Researcher: The target is a glyoxalase/bleomycin resistance/extradiol dioxygenase family protein from Burkholderia.

Target sequence: MARFQPDGWHTVTPRIVVPDPEHLIEFMRSVFHAQGAFRPGLPAEIRIGDSVVMISGEDGLRDPMPAFLYVYVEDTDLTYRRALAAHAIPLEAPADMPYGDRRAMVKDRWGNTWQIATHQRDLPVDEIRSRLAGGG

Starting minibinder: MTEEEKKYIKELVALFIATQDAHLAGDKEKDRKLVDILNKKRKEAEEKVGEKITDQFLELLEIYKEELKQ

Backbone model:
């Protein structure tokens, strides 16, 4: 019980502050199958897969700041479409990246950038550099 | 396309547009309510007629936007 971090949490946890946390939480639940709920007066602890993202409202000490998160999902194309169905703005349509992920990118209503990706291949660094130098 | 699929697509397009209109109008209570309804309807549609319904709904929404430009 005297451990420095709780079970099920990683050492680093992102935190997002928005004026209407309930709406952002619903976006995350709808798009990423996030688990968790709004808690009045407390930061929400919203779980995507093995990771927690803390969501809270403005309190005069914490100003909103856009997040930029890379989120692994089982199906990038489906998750991207669900994000668009939830009013996200498309920034990059799904594509195979030189480093072995299939990736899309959207911006939500709060200005957060979500990179949505599915890992497809483990590639050595030298091969990644070769693919980038060749321009794809 | 089945009649059930057409019904879901029409409902999803209508909800998407209504939600965006509430958002642009600054009506936060209506916006939040409609987001919830839209998300539930999308999940229901995917369960009933398959995940492709979301693609079909987005395609129709793009056609609707293009027709409004003309």
């Amino acid at each position: 019980m005297a451990r420095f971090q709780p079970d099920g949490w990683h050492t680093v946890t992102p935190r997002i502050v928005v004026p209407d946390p309930e709406h952002l939480i619903e976006f995350m639940r709808s798009v990423f199958h996030a688990q968790g709920a709004f808690r009045p007066g407390l930061p929400a602890e919203i779980r995507i897969g093995d990771s927690v993202v803390m969501i809270s409202g403005e309190d005069g000490l914490r100003d909103p700041m856009p997040a930029f998160l890379y989120v692994y999902v089982e199906d990038t194309d489906l998750t991207y479409r669900r994000a668009l169905a939830a009013h996200a703005i498309p920034l990059e349509a799904p594509a195979d990246m030189p480093y072995g992920d299939r990736r899309a990118m959207v911006k939500d209503r709060w200005g957060n950038t979500w990179q949505i990706a599915t890992h497809q291949r483990d590639l050595p660094v030298d091969e990644i550099r070769s693919r980038l130098a060749g321009g794809g | 396309m089945t009649e059930e699929e057409k019904k879901y697509i029409k409902e999803l397009v209508a909800l998407f547009i209504a939600t965006q209109d509430a958002h642009l109008a600054g009506d936060k209570e209506k916006d939040r309510k409609l987001v919830d309804i839209l998300n539930k309807k999308r999940k229901e549609a995917e369960e009933k007629v398959g995940e492709k319904i979301t693609d079909q709904f987005l395609e129709l929404l793009e056609i609707y936007k293009e027709e409004l430009k003309q």

Modeller: Every structure and every effect on binding here comes from a computational model's assessment of the interface, not from measurement.

Researcher: The first step is K43E, in the binder's second helix, where Lys43 has no stable contact with the target. What happens?

Modeller: The modelled interface improves, and K43E is carried forward. Glu43 only grazes the target's Ser30, so the contacts don't explain the gain. A negative charge may simply suit the neighbourhood of target Arg29 better.

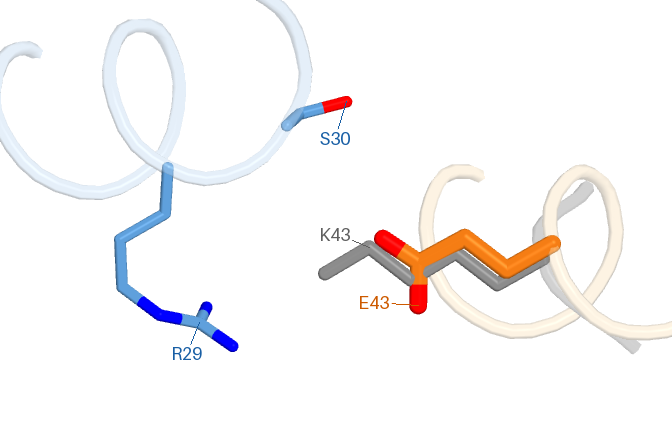
K43E is shown with the old side chain in gray, the new one in orange, and target Arg29 and Ser30 in blue. Throughout, dashed lines are the polar contacts of just the one model drawn; the discussion ignores those that don't recur across predictions.

Researcher: In the third helix, binder Thr54 rests against target Arg81. What does T54I do?

Modeller: It is predicted to be beneficial and joins the running best. Ile54 lies against the same arginine, while binder Leu58 loses touch with target Ala85. Isoleucine probably makes a better nonpolar partner for the hydrocarbon stretch of Arg81.

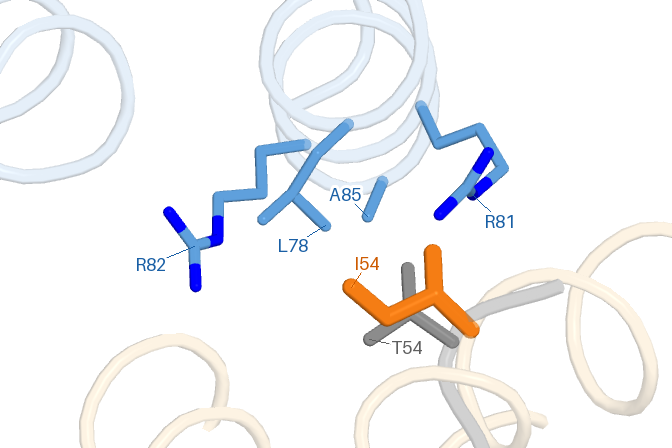
T54I is shown with target Leu78, Arg81, Arg82 and Ala85.

Researcher: Binder Val35, in the second helix, just brushes target Glu26 and Arg109. How does V35F fare?

Modeller: The design is far more likely to bind, by the model, so the running best becomes V35F/K43E/T54I. Phe35 nestles against the target's His23, Glu26, Phe27, Ala86 and His87, and its ring seems to fill a space that valine cannot span. Elsewhere, binder Glu43 gains a salt bridge to target Arg29 and binder Glu51 gains one to Arg81, while binder Arg32 loses its bridge to Glu22.

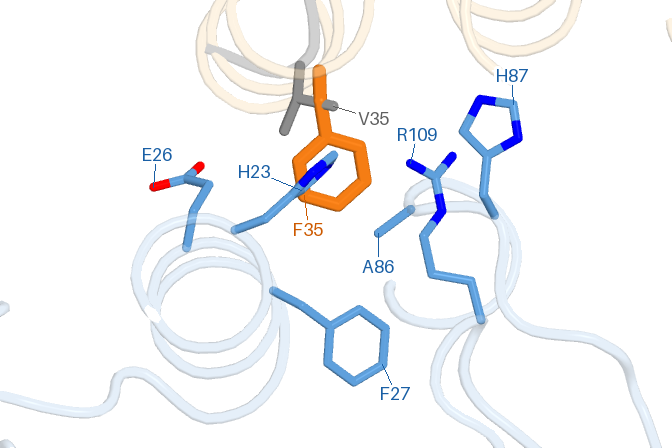
V35F is shown among target His23, Glu26, Phe27, Ala86, His87 and Arg109.

Researcher: With binder Glu43 now paired with target Arg29, what comes of E43Q?

Modeller: The modelled interface deteriorates, and Glu43 stays. Gln43 finds no lasting partner, and binder Asn39 loses its hydrogen bond to target Glu26. Glutamine has about the reach of glutamate without the charge, which suggests that the charge matters here.

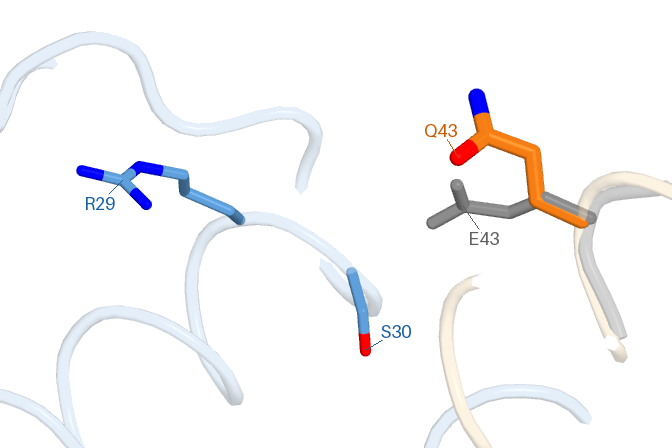
E43Q is shown beside target Arg29 and Ser30.

Researcher: Binder Leu58, in the third helix, lies against target Arg81 and Leu84. What about L58I?

Modeller: It is predicted to be strongly deleterious and is dropped. Ile58 touches target Leu84 and Ala85 but no longer Arg81. Binder Asn39 switches its hydrogen bond from target Glu26 to Ser30, and binder Glu43 parts from Arg29. Isoleucine branches closer to the backbone than leucine, which may shift how the helices sit on the target.

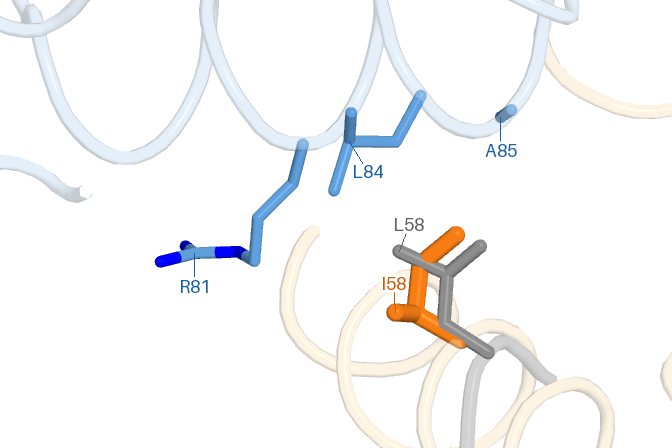
L58I is shown with target Arg81, Leu84 and Ala85.

Researcher: E43R reverses the charge of the binder glutamate that pairs with target Arg29. What is the prediction?

Modeller: This variant is less likely to bind, by the model, so the running best stands. Arg43 forms a salt bridge with target Glu26 instead, and binder Glu51 loses its bridge to Arg81. The new pairing apparently does not repay what is given up.

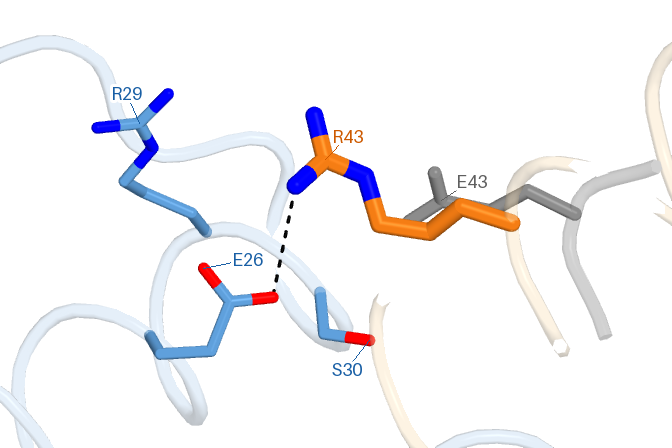
E43R is shown near target Glu26, Arg29 and Ser30.

Researcher: In the second helix, binder Glu46 makes a salt bridge with target Arg82. How does E46Q compare?

Modeller: The modelled interface deteriorates sharply, and Glu46 is kept. Gln46 only skims target Leu78. The running best's hydrogen bonds from binder Gln20 to target His87 and from binder Asn39 to Glu26 also go, as does binder Glu43's bridge to Arg29. The charge pair with Arg82 may hold the wider interface in register.

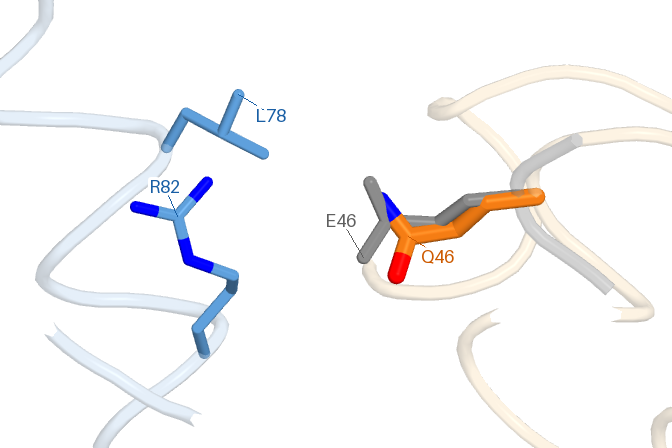
E46Q is shown with target Leu78 and Arg82.

Researcher: And E46N, which puts a shorter amide in place of that partner of target Arg82?

Modeller: By the model, it is much less likely to bind than the running best. Asn46 makes no consistent contact. Binder Glu51 and Ile54 take up contact with Arg82, and binder Arg42 leans on target Ala85 while losing its hydrogen bond to the Ser30 backbone. Binder Gln20 and Asn39 lose their bonds to target His87 and Glu26. Neighbours seem unable to stand in for Glu46.

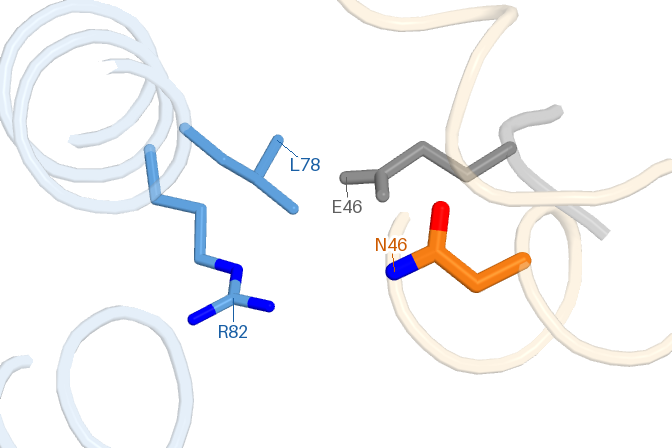
E46N is shown beside target Leu78 and Arg82.

Researcher: E43D keeps the binder's negative charge opposite target Arg29, on a shorter side chain. What follows?

Modeller: The predicted effect is strongly deleterious, and the substitution is set aside. Asp43 makes no bridge to Arg29 and only grazes target Arg82. Binder Gln20 moves its hydrogen bond from target His87 to Arg109, and binder Asn39 from Glu26 to Ser30. Binder Arg42 releases the Ser30 backbone, while binder Arg32 regains Glu22. The position appears to need glutamate's reach as well as its charge.

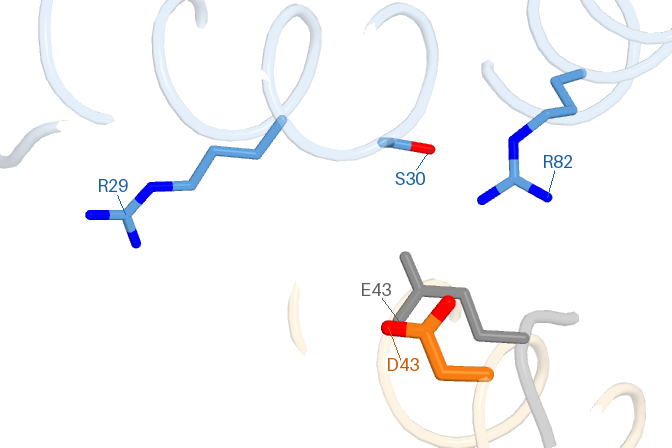
E43D is shown with target Arg29, Ser30 and Arg82.

Researcher: Binder Asp55, in the third helix, both rests on target Arg81 and forms a salt bridge with it. What does D55Y do?

Modeller: It is predicted to be neutral, so the running best keeps Asp55. Tyr55 still lies against Arg81, although the salt bridges to that arginine from binder positions 55 and 51 are gone. Contact with the aromatic ring may make up for the lost charge pairing.

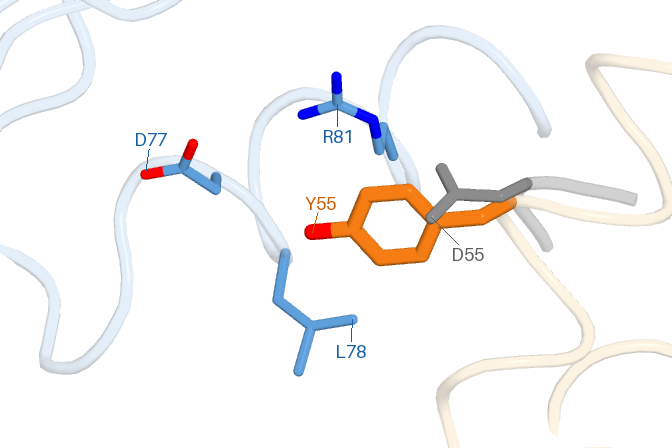
D55Y is shown near target Asp77, Leu78 and Arg81.

Researcher: E46D shortens the binder acid that pairs with target Arg82. How does that step turn out?

Modeller: The modelled interface deteriorates greatly, and the running best is unchanged. Asp46 has no stable partner, and binder Glu51 and Ile54 turn to Arg82. Binder Glu43 loses target Arg29, and binder Asn39 trades Glu26 for Ser30. Aspartate is one methylene shorter, probably too short to hold the original bridge.

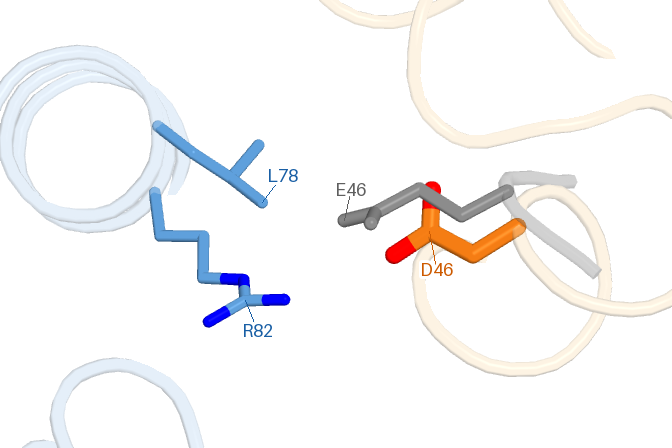
E46D is shown with target Leu78 and Arg82.

Researcher: Binder Asp31, in the second helix, forms a salt bridge with Arg109 in a target loop. What about D31Y?

Modeller: The model makes it far less likely to bind, and it is not kept. The binder docks differently, with Tyr31 against target Lys107, Arg109 and Gly111 and hydrogen bonded to the backbone of Asp108. Losing the charge, adding bulk, or both may disfavor the original arrangement, and the new local contacts do not seem to compensate.

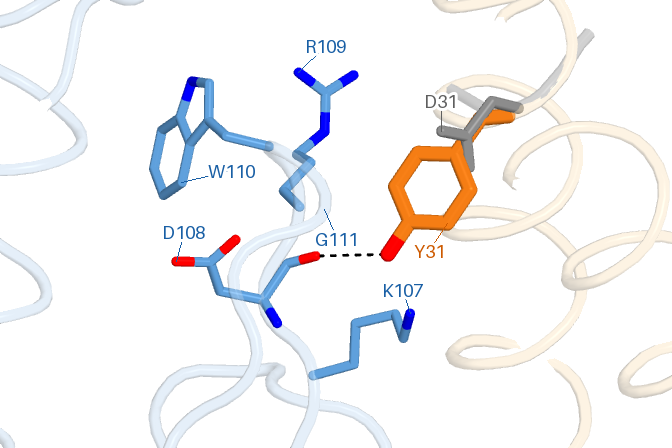
D31Y is shown with target Lys107, Asp108, Arg109, Trp110 and Gly111, with the old binder laid onto the variant's pose.

Researcher: E46W puts a large aromatic ring where the binder's glutamate meets target Arg82. What is the result?

Modeller: It is predicted to be highly deleterious, so Glu46 remains. The model cannot place this binder reliably, leaving no new contacts to interpret. Loss of the bridge to Arg82, shared with the glutamine, asparagine and aspartate variants, is a plausible cause.

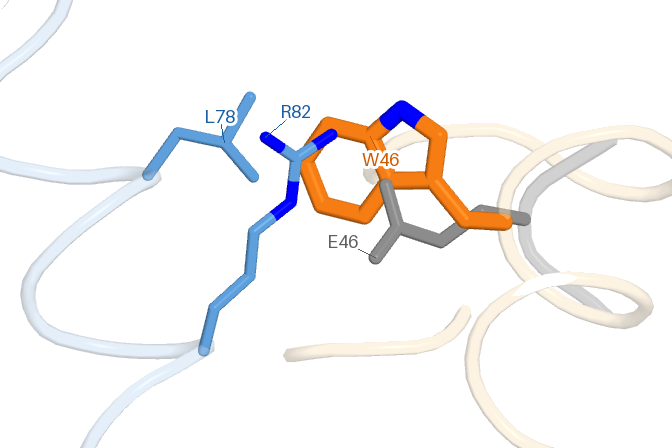
E46W is laid onto the earlier design's pose, beside target Leu78 and Arg82.

Researcher: E43K restores the binder's starting lysine in place of the glutamate paired with target Arg29. What happens in this background?

Modeller: The modelled interface deteriorates, and the running best retains Glu43. Lys43 settles on no target residue, though binder Arg32 gains a bridge to target Glu22 and binder Asn39 a hydrogen bond to Ser30. The result agrees with the first step, probably because lysine cannot pair with the positive Arg29.

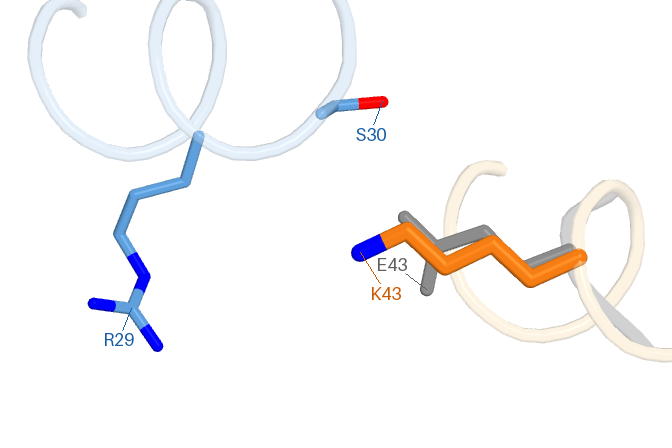
E43K is shown with target Arg29 and Ser30.

Researcher: Binder Asn39, in the second helix, hydrogen bonds to target Glu26 and sits against Ser30. How does N39D fare?

Modeller: It is much less likely to bind, by the model, and is dropped. No dependable docking emerges, so any reason is inferred from the running best. Asparagine's amide can donate a hydrogen bond to Glu26, whereas a charged aspartate cannot and would be expected to repel it.

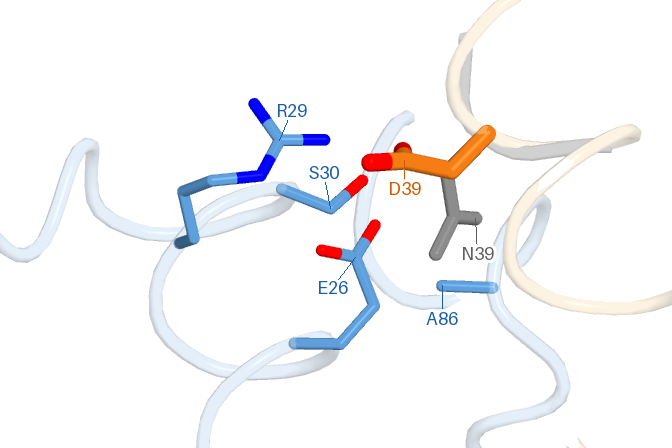
N39D is laid onto the earlier design's pose, with target Glu26, Arg29, Ser30 and Ala86.

Researcher: In the first helix, binder Gln20 touches the target's loop residue His87 and hydrogen bonds to it. What does Q20T change?

Modeller: The modelled interface is about as good as before, and Gln20 stays. Thr20 only brushes target His87 and Arg109, and the backbone hydrogen bond between binder Phe16 and His87 is lost. These bonds seem to contribute little, perhaps because water can satisfy the same groups.

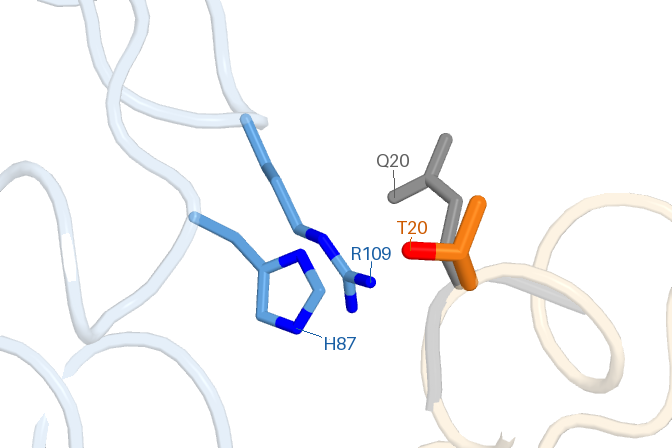
Q20T is shown beside target His87 and Arg109.

Researcher: Binder Phe16, also in the first helix, lies against target Ala85 and His87 and makes that backbone hydrogen bond. What about F16T?

Modeller: The substitution is predicted to be severely deleterious and is not carried forward. The binder's placement becomes too uncertain for contacts to be read. Threonine probably cannot cover the surface that the ring does, and it is also less favorable within a helix.

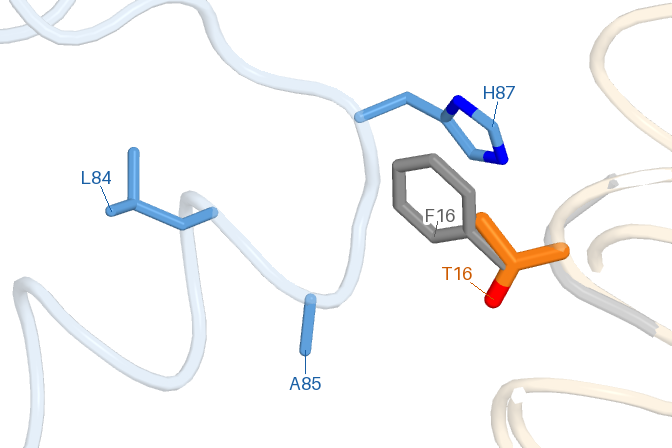
F16T is laid onto the earlier design's pose, near target Leu84, Ala85 and His87.

Researcher: The binder's own His23, in the first helix, rests against target Arg109. What does H23K do?

Modeller: The modelled interface deteriorates steeply, so the histidine is kept. Lys23 brings a positive charge close to Arg109, and repulsion is the likely cost. Binder Phe35 also loses contact with the target's His23, while binder Asn39 and Arg42 lose hydrogen bonds to target Glu26 and Ser30, respectively.

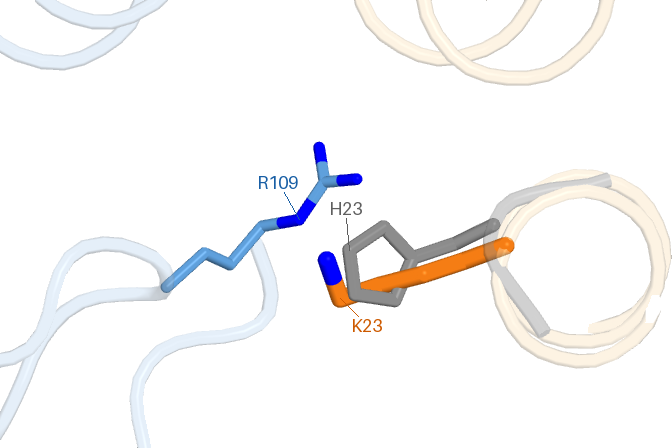
H23K is shown with target Arg109.

Researcher: Which design is best overall?

Modeller: It is V35F/K43E/T54I, which has a confidently predicted interface and is far more likely to bind than the start, by the model.

Its sequence: MTEEEKKYIKELVALFIATQDAHLAGDKEKDRKLFDILNKKREEAEEKVGEKIIDQFLELLEIYKEELKQ

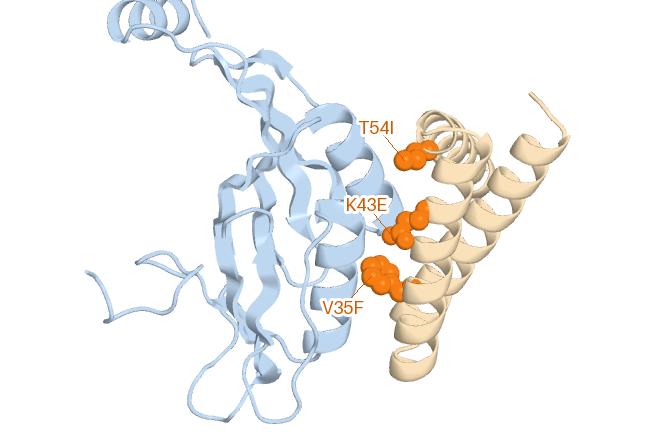
The whole final complex is shown with the target in pale blue, the binder in pale orange, and the side chains that differ from the start as orange spheres.

Researcher: What does this target want from a binder?

Modeller: The predictions favor nonpolar packing combined with acids that reach the target's arginines. Binder Phe35, the largest modelled gain, sits between the target's His23 to Phe27 stretch and Ala86 and His87, while binder Phe16 covers Ala85 and His87. On the binder's third helix, isoleucine is preferred at 54 against target Arg81, and leucine at 58 against Arg81 and Leu84.

Among polar residues, they favor glutamate at binder positions 43 and 46 for target Arg29 and Arg82, aspartate at 31 and histidine at 23 for target Arg109, and asparagine at 39 for target Glu26. Binder positions 20 and 55 look more tolerant, though each is judged on a single substitution.

The predictions argue against shortening or neutralizing those glutamates, a positive charge at binder position 23 or 43, an acid at 39, a bulky ring at 31 or 46, and a side chain that branches near the backbone at 16, 35 or 58.